# Mutating a helical minibinder against a bacterial DUF86 protein

Our target is a bacterial DUF86 domain-containing protein: MNQKDKTILIKIMDYCLEIKDTHNFFKQNKELFTNEKNGFIYRNSITMPILQIGELSKMLSIEFLNEYTKIPWKMIMRMRDIVAHHYGSLDYEIVWNTSVSDIPELYQGIEEILKE

Our starting binder is this 65-residue design: QSKEAIREELEEMLEEAEEMEEAVEAAAEAAGDDDDDAVGIFKLAFMFINAVKQQVQHLLRQLDQ

A model of the two together, with the target as the first chain:
Amino acid sequence: MNQKDKTILIKIMDYCLEIKDTHNFFKQNKELFTNEKNGFIYRNSITMPILQIGELSKMLSIEFLNEYTKIPWKMIMRMRDIVAHHYGSLDYEIVWNTSVSDIPELYQGIEEILKE
Amino acid sequence: QSKEAIREELEEMLEEAEEMEEAVEAAAEAAGDDDDDAVGIFKLAFMFINAVKQQVQHLLRQLDQ
């Protein structure tokens, strides 16, 4: 794994932690997150880091992506495309589940890669 | 930009997610019968595949509105 890929992975992990910190700040209040009128700050603060994770994933070398196939890098990149192209139409129940369940698992998977 | 172009983009994403799902399912089945190990090895892939599929299906339904 080259130094550029390692730097990218560390940045992805930082965004995963930002999502965790955001949930802590809002006390993981799902009712607020899904509130159409008052939830937009919480939703935007979760959704933007998810976009950034997918954007950074597109910068990983082809050699890295071919070696570390147990992380679904293509699907993570497609999440960025969905957020960027269809922001006004997202189903935030799905964004919520991604942010509370999938993102911590991604963090852990990257942590294991960096231990090697 | 057009409704047809958006549909094509979304259908391509759905096809990609379905193809990865089939590959992950085959790999998990080949890894053996230990459900914890198989789920743990490919859990992350299934979670992100499912997230993408659900959003794309949601967006396709809205497009048909």

The site is mostly helical. The binder's first helix runs past the target's Met75, Arg78, Ile82 and His86. Its second helix reaches from the target's Lys70–Pro72 loop, across Met79, Asp102 and Leu106, to the Ser89–Asp91 loop. As we go, residues numbered 69 and above are the target's, and all lower numbers are the binder's.

Nothing here is measured: every structure and outcome is a computed prediction. Each mutant is made from, and compared with, the best design so far, which we call the template.

## Glutamate in place of Ile41, serine in place of Gln54, valine in place of Gln55

Ile41 rests on Lys70, and Gln54 on Ile94. Gln55 sits among Ile82, Leu90, Asp91 and Ile94, hydrogen-bonding to Asp91's backbone. Honestly, this mutant looks like a big step backward in predicted binding. No reliable complex emerges, perhaps because shorter or charged side chains weaken both ends of the second helix's interface.

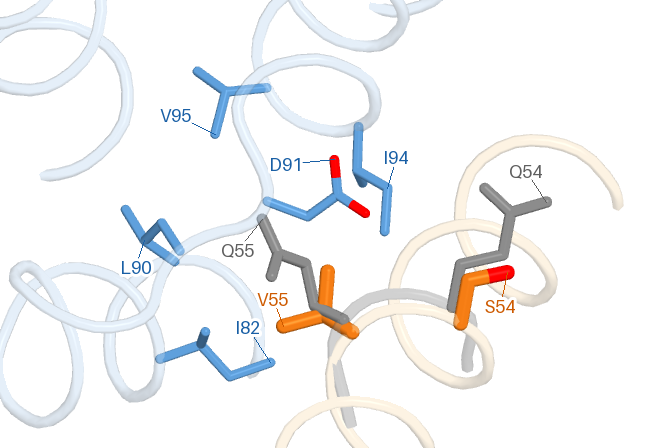
Valine in place of Gln55 and serine in place of Gln54 near Ile82, Asp91 and Ile94, with old side chains gray, new ones orange and target residues blue. Dashes in these pictures mark polar contacts in a single prediction; the discussion ignores those that don't recur across predictions.

## Tyrosine in place of Ile49, methionine in place of Val52 and Gln55

Ile49 and Val52 both lean on Met75, Val52 also meets Arg78, and Gln55 holds Asp91's backbone. This mutant is predicted to associate far less readily than the template. Its placement is uncertain, and larger side chains may crowd Met75.

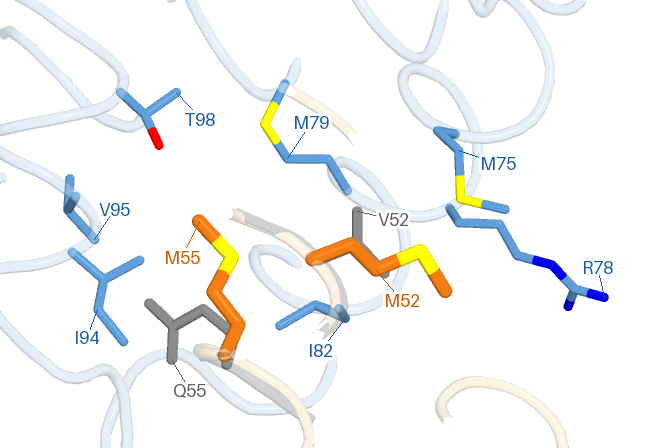
Methionine in place of Gln55 and Val52, with Met75, Met79, Ile82 and Ile94.

## Tyrosine in place of Leu10, phenylalanine in place of Glu16

On the first helix, Leu10 touches His86 and Glu16 forms a salt bridge with Arg78. In predicted binding, these mutations make the binder far inferior to the template. No convincing arrangement appears. Phenylalanine cannot make that salt bridge, though tyrosine may share the blame.

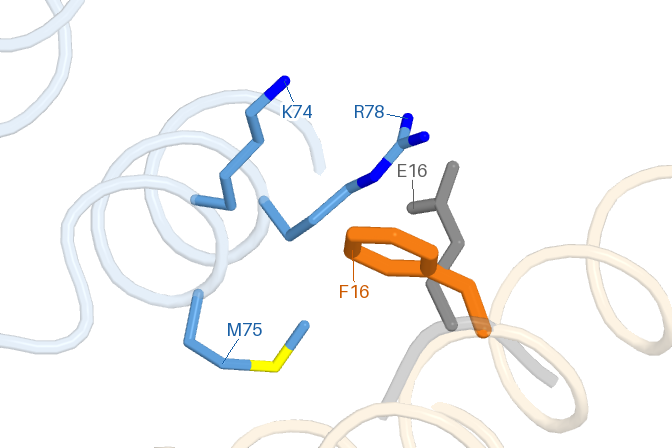
Phenylalanine in place of Glu16, with Lys74, Met75 and Arg78.

## Glutamine in place of Glu16, aspartate in place of Ile41, tyrosine in place of Lys43

Glu16 pairs with Arg78, Lys43 pairs with Glu105, and Ile41 contacts Lys70. The prediction looks like a major setback, with no dependable docking. Removing two charge pairs together is a plausible cause.

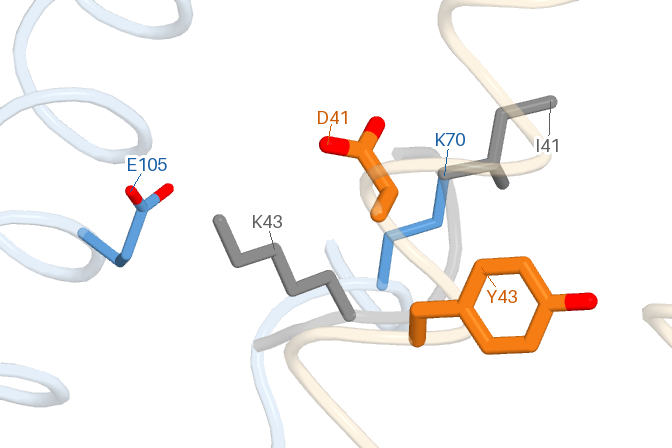
Tyrosine in place of Lys43 and aspartate in place of Ile41, laid onto the template's pose beside Glu105 and Lys70.

## Leucine in place of Met13, valine in place of Leu44, histidine in place of Met47

Met13 covers Arg78 and Ile82. Leu44 nestles among Ile71, Pro72, Glu105 and Leu106, while Met47 lies along Ser101, Asp102 and Glu105. We expect much weaker association than with the template. Histidine hydrogen-bonds to Asp102, but leucine keeps only Arg78 and valine only Glu105. The lost hydrophobic packing probably outweighs the new bond.

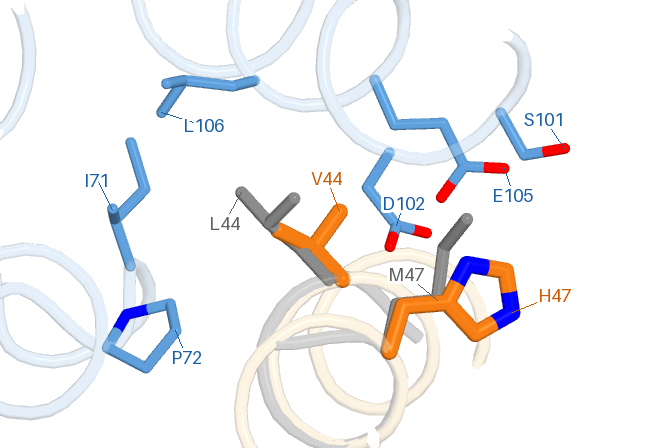
Valine in place of Leu44 and histidine in place of Met47, with Ile71, Pro72, Asp102, Glu105 and Leu106.

## Phenylalanine in place of Gln54 and Leu59

Gln54 touches Ile94, and Leu59 touches His86 and Ser89. For predicted binding, this pair falls far below the template. Phe54 keeps Ile94 and Phe59 adds Ile82 and Leu90, although Met13 loses Ile82. The contacts do not explain so large a drop.

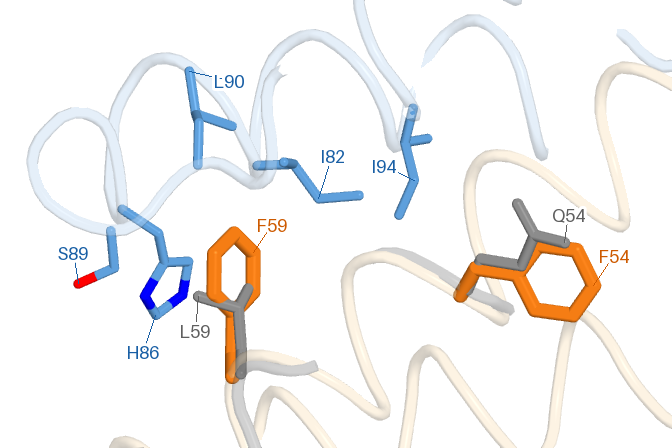
Phenylalanine in place of Leu59 and Gln54, with Ile82, His86, Leu90 and Ile94.

## Methionine in place of Ile41, arginine in place of Gln54, alanine in place of Gln55

We return to Ile41 on Lys70, Gln54 on Ile94, and Gln55 against the Asp91 loop. This one looks like a step backward in modelled binding. Methionine keeps Lys70, but arginine only grazes Ile94, and alanine gives up Leu90 and Asp91. Thinner coverage of this patch may be the cost.

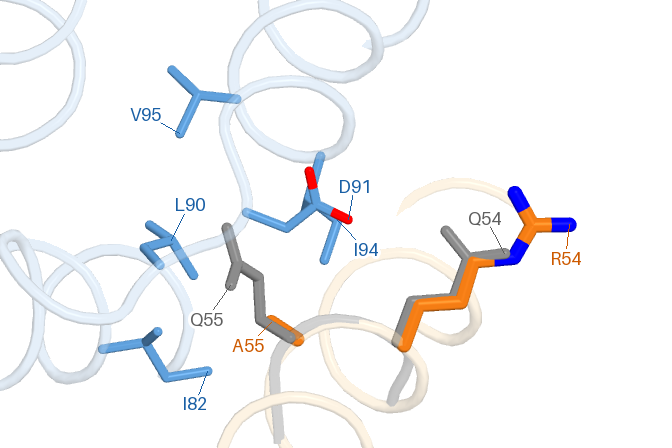
Alanine in place of Gln55 and arginine in place of Gln54, with Leu90, Asp91 and Ile94.

## Aspartate in place of Glu16, phenylalanine in place of Val52, glutamine in place of Leu59

Glu16 pairs with Arg78, Val52 sits against Met75 and Arg78, and Leu59 meets His86 and Ser89. Predicted association is far poorer than the template's, and no settled complex results. Aspartate keeps the charge but may fall short, while phenylalanine may overfill valine's space.

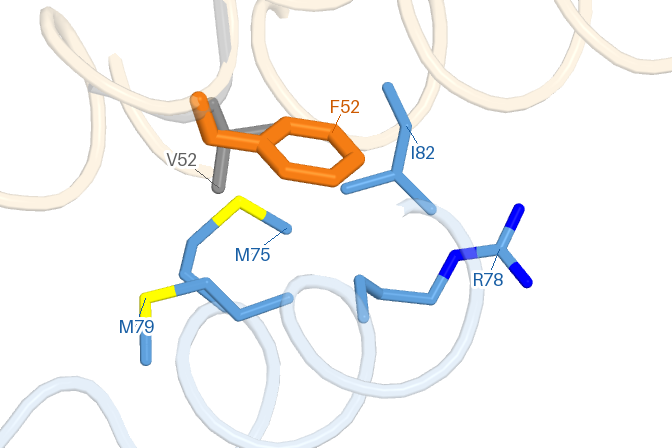
Phenylalanine in place of Val52, with Met75, Arg78, Met79 and Ile82.

## Lysine in place of Glu12, valine in place of Leu44, serine in place of Ala45

Glu12 just brushes Arg78. Leu44 and Ala45 share Pro72, with Leu44 also reaching Ile71, Glu105 and Leu106. As a binder, this mutant is predicted to be inferior to the template. Lysine makes no lasting contact, and serine adds a hydrogen bond to Lys70's backbone. Valine again retains only Glu105, suggesting it is too short here.

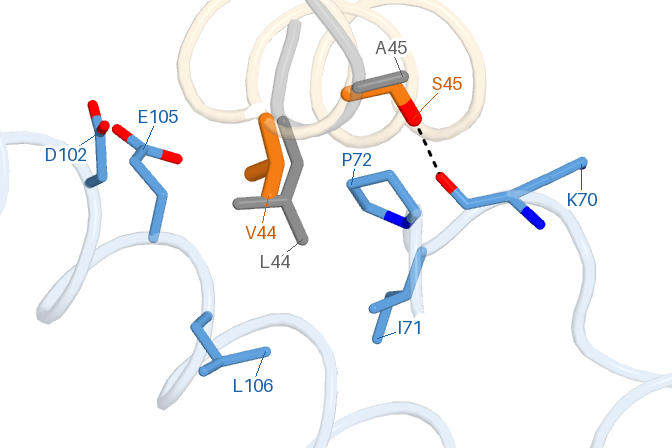
Valine in place of Leu44 and serine in place of Ala45, with Lys70, Pro72, Glu105 and Leu106.

## Tryptophan in place of Glu16, tyrosine in place of Gln55, threonine in place of His58

Glu16 pairs with Arg78, while Gln55 and His58 hydrogen-bond to the backbones of Asp91 and Ser89, respectively. Frankly, the computed result looks like a long step back. The binder finds no trustworthy position, possibly because several polar anchors change at once.

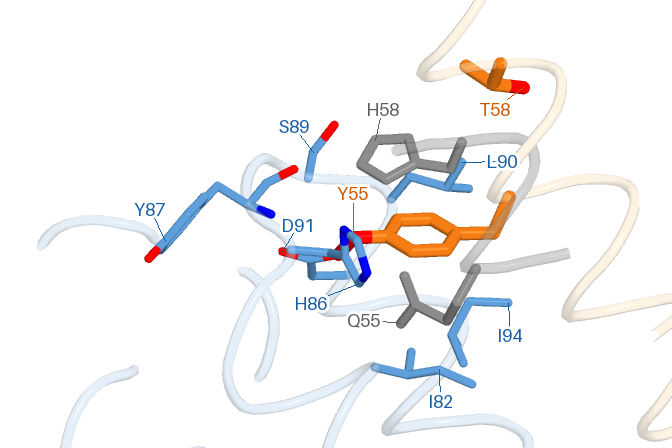
Tyrosine in place of Gln55 and threonine in place of His58, with Ile82, Ser89, Asp91 and Ile94.

## Proline in place of Phe48, serine in place of Gln55, glutamate in place of Leu59

Phe48 occupies a pocket lined by Pro72, Ile76, Met79, Asp102 and Leu106. Gln55 and Leu59 contact the Ser89–Asp91 loop. This mutant should associate far less readily, according to the prediction, which gives no clear binding mode. Proline likely disrupts the helix and leaves that pocket unfilled.

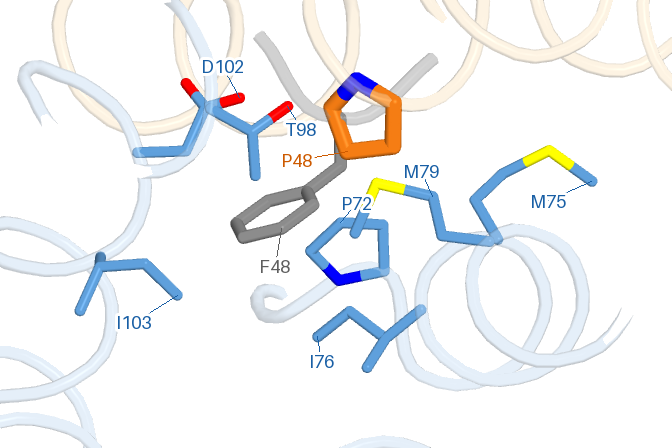
Proline in place of Phe48, with Pro72, Ile76, Met79 and Asp102.

## Aspartate in place of Glu9 and Glu12, arginine in place of Glu15

Glu9 hydrogen-bonds to His85 and His86, Glu12 skims Arg78, and Glu15 has no stable partner on the target. In predicted binding, these mutations leave us on par with the template, which we keep. None of the new residues holds a contact, so Glu9's hydrogen bonds appear dispensable.

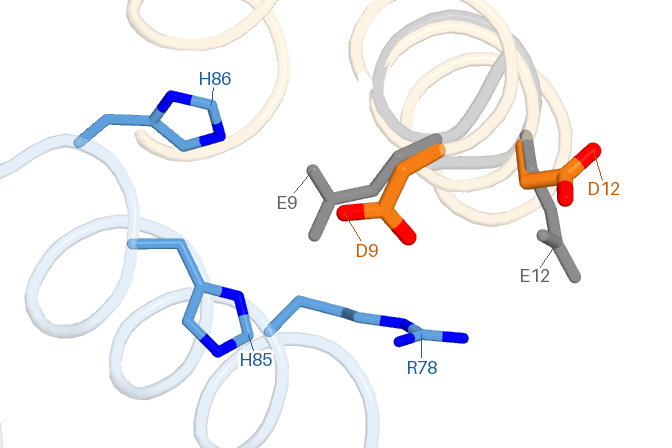
Aspartate in place of Glu9 and Glu12, with Arg78, His85 and His86.

## Tyrosine in place of Leu10, phenylalanine in place of Ala17

Leu10 lies against His86, and little Ala17 against Met75. The modelled binding looks like a severe setback, without a credible complex. Either ring could hold the first helix away from the target.

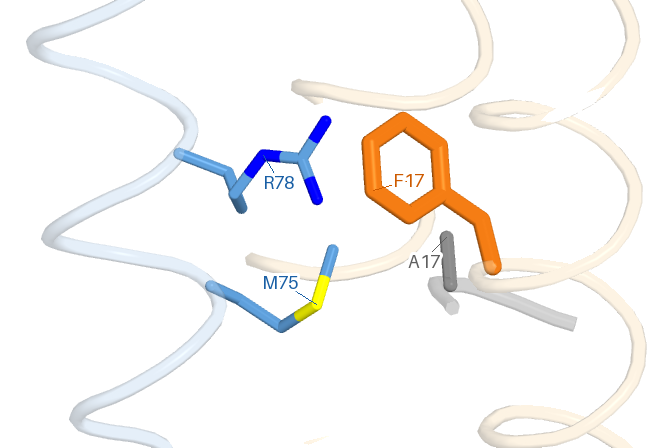
Phenylalanine in place of Ala17, with Met75 and Arg78.

## Tryptophan in place of Met13, phenylalanine in place of Gln55

Met13 spans Arg78 and Ile82, and Gln55 bonds to Asp91's backbone. We predict that this mutant associates less readily than the template. Tryptophan adds Asp81, and phenylalanine adds Met79 and Val95, but Asp91 and Glu9's hydrogen bonds are lost. The extra bulk may disturb the fit.

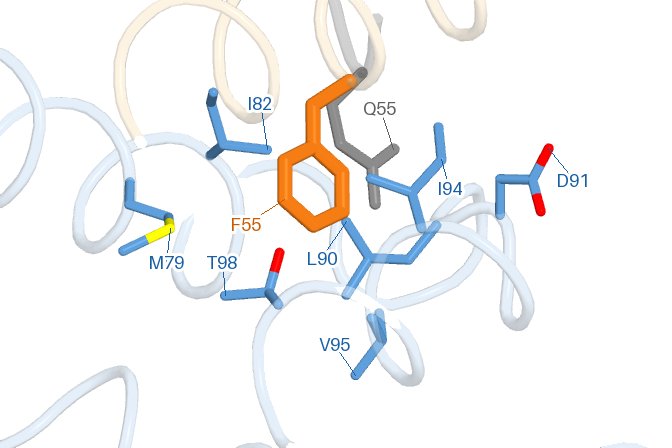
Phenylalanine in place of Gln55, with Met79, Ile82, Ile94 and Val95.

## Alanine in place of Glu16, histidine in place of Phe48

Glu16 supplies the Arg78 salt bridge, and Phe48 fills the pocket by Ile76. In terms of expected binding, these mutations are far inferior to the template. The docking is unresolved. Alanine removes the charge, and a smaller, polar ring probably suits the largely hydrophobic pocket poorly.

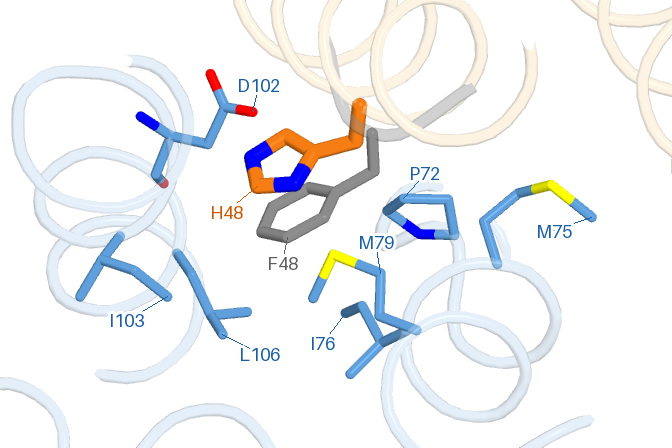
Histidine in place of Phe48, laid onto the template's pose among Pro72, Ile76, Met79 and Leu106.

## Tyrosine in place of Lys43, tryptophan in place of Gln55

Lys43 pairs with Glu105, and Gln55 sits between Ile82, Ile94 and the Asp91 loop. Honestly, the prediction looks like a step backward. Tyrosine hardly reaches Glu105. Tryptophan adds Val83, Val95 and a hydrogen bond to Thr98, yet Leu44, Ile49 and Val52 each lose a partner. The large ring may shift the helix.

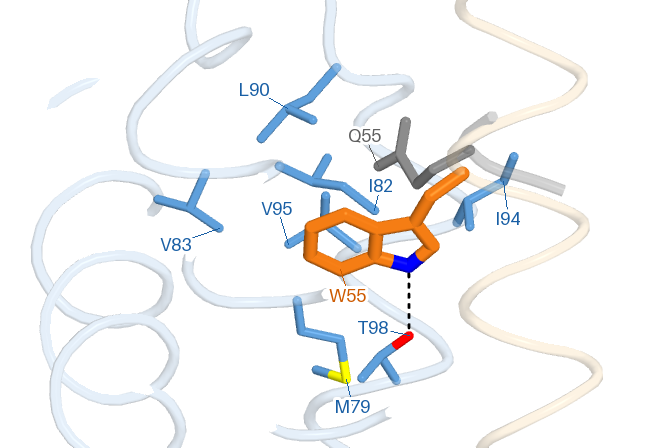
Tryptophan in place of Gln55, with Ile82, Val83, Val95 and Thr98.

## Arginine in place of Glu8 and Ala45

Glu8 has no regular target contact, and Ala45 touches Pro72. This mutant is predicted to associate more readily than the template, so we carry both mutations forward. Arg45 lies along Lys70 and hydrogen-bonds to Thr69's backbone, although Leu44 loses Pro72 and Leu106. Arginine's reach into that loop may help. Arg8 makes no steady contact, but we cannot exclude a contribution from its charge.

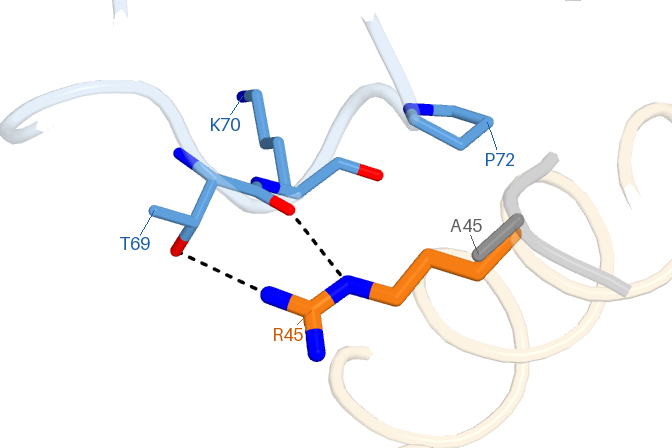
Arginine in place of Ala45, with Thr69, Lys70 and Pro72.

## Isoleucine in place of Met13, tyrosine in place of Met20, tryptophan in place of Phe48

Met13 contacts Arg78 and Ile82, and Met20 contacts Pro72 and Met75. In our new template, Phe48 touches Pro72, Ile76, Asp102 and Leu106. For predicted binding, this mutant is superior, and all three mutations join the template. Isoleucine and tyrosine keep the same partners, while tryptophan trades Leu106 for Met79, Thr98 and Ile103. Fuller occupation of the pocket is an appealing explanation, though no mutation is tested alone.

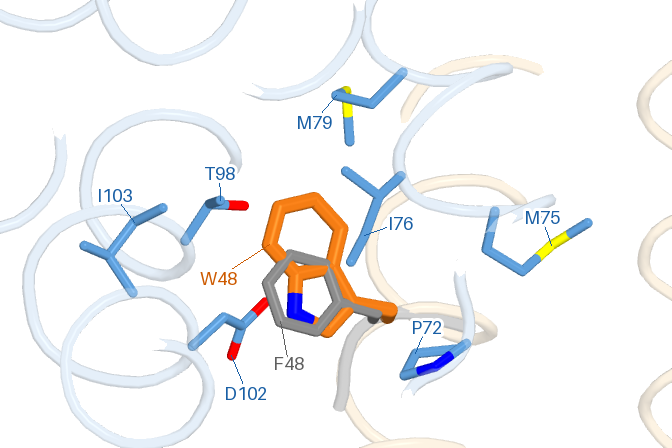
Tryptophan in place of Phe48, with Ile76, Met79, Thr98 and Ile103.

## Asparagine in place of Met47, leucine in place of Gln55

Met47 lies along Ser101, Asp102 and Glu105, and Gln55 still bonds to Asp91's backbone. In the prediction this looks like a wash, so the template stays. Asparagine hydrogen-bonds to Asp102, leucine picks up Met79, and the Lys43 salt bridge disappears. Gains may offset losses, and Gln55's hydrogen bond seems replaceable.

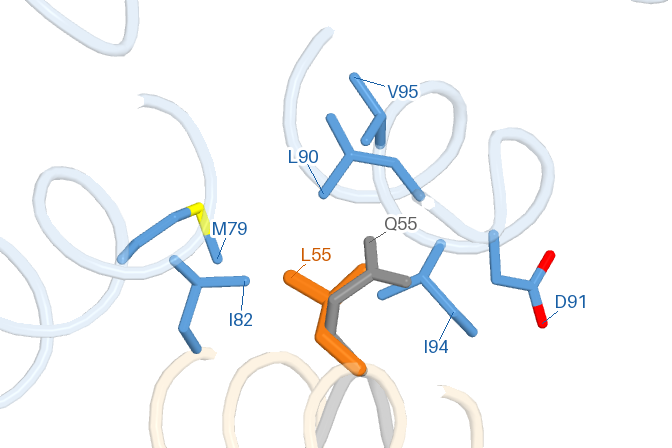
Leucine in place of Gln55, with Met79, Ile82, Asp91 and Ile94.

## What this target wants

Our best design carries Arg8, Ile13, Tyr20, Arg45 and Trp48. It has a confidently modelled interface and is predicted to bind far better than the starting design.

Here is its sequence: QSKEAIRRELEEILEEAEEYEEAVEAAAEAAGDDDDDAVGIFKLRFMWINAVKQQVQHLLRQLDQ

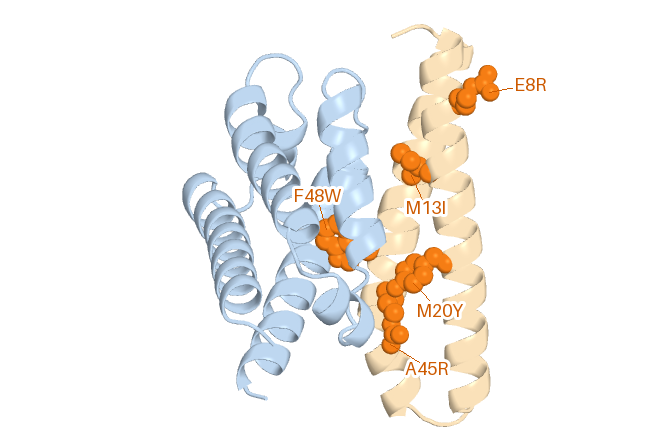
The whole final complex, with the target pale blue, the binder pale orange and side chains that differ from the start as orange spheres.

Because mutations come in groups, our lessons about single positions are inferences. The predictions favor a large aromatic at binder position 48, filling the pocket by the target's Ile76 and Met79. Around it, they favor leucine at 44, compact hydrophobic residues at 17, 49 and 52, and isoleucine at 13 with tyrosine at 20. Arginine at 45 appears to suit the Lys70 loop.

They also favor glutamate at 16, which pairs with Lys74 and Arg78 in the final model. Every mutant that replaces it fails to dock convincingly. Position 55 seems to suit a medium side chain, glutamine or leucine, beside His58 and Leu59. Glu9's hydrogen bonds and Lys43's salt bridge look more negotiable.

The predictions disfavor shortening Leu44, putting proline or histidine at 48, and adding rings at 10, 17, 49, 52, 54, 55 or 59. On this target, extra bulk seems most useful where a pocket has room for it.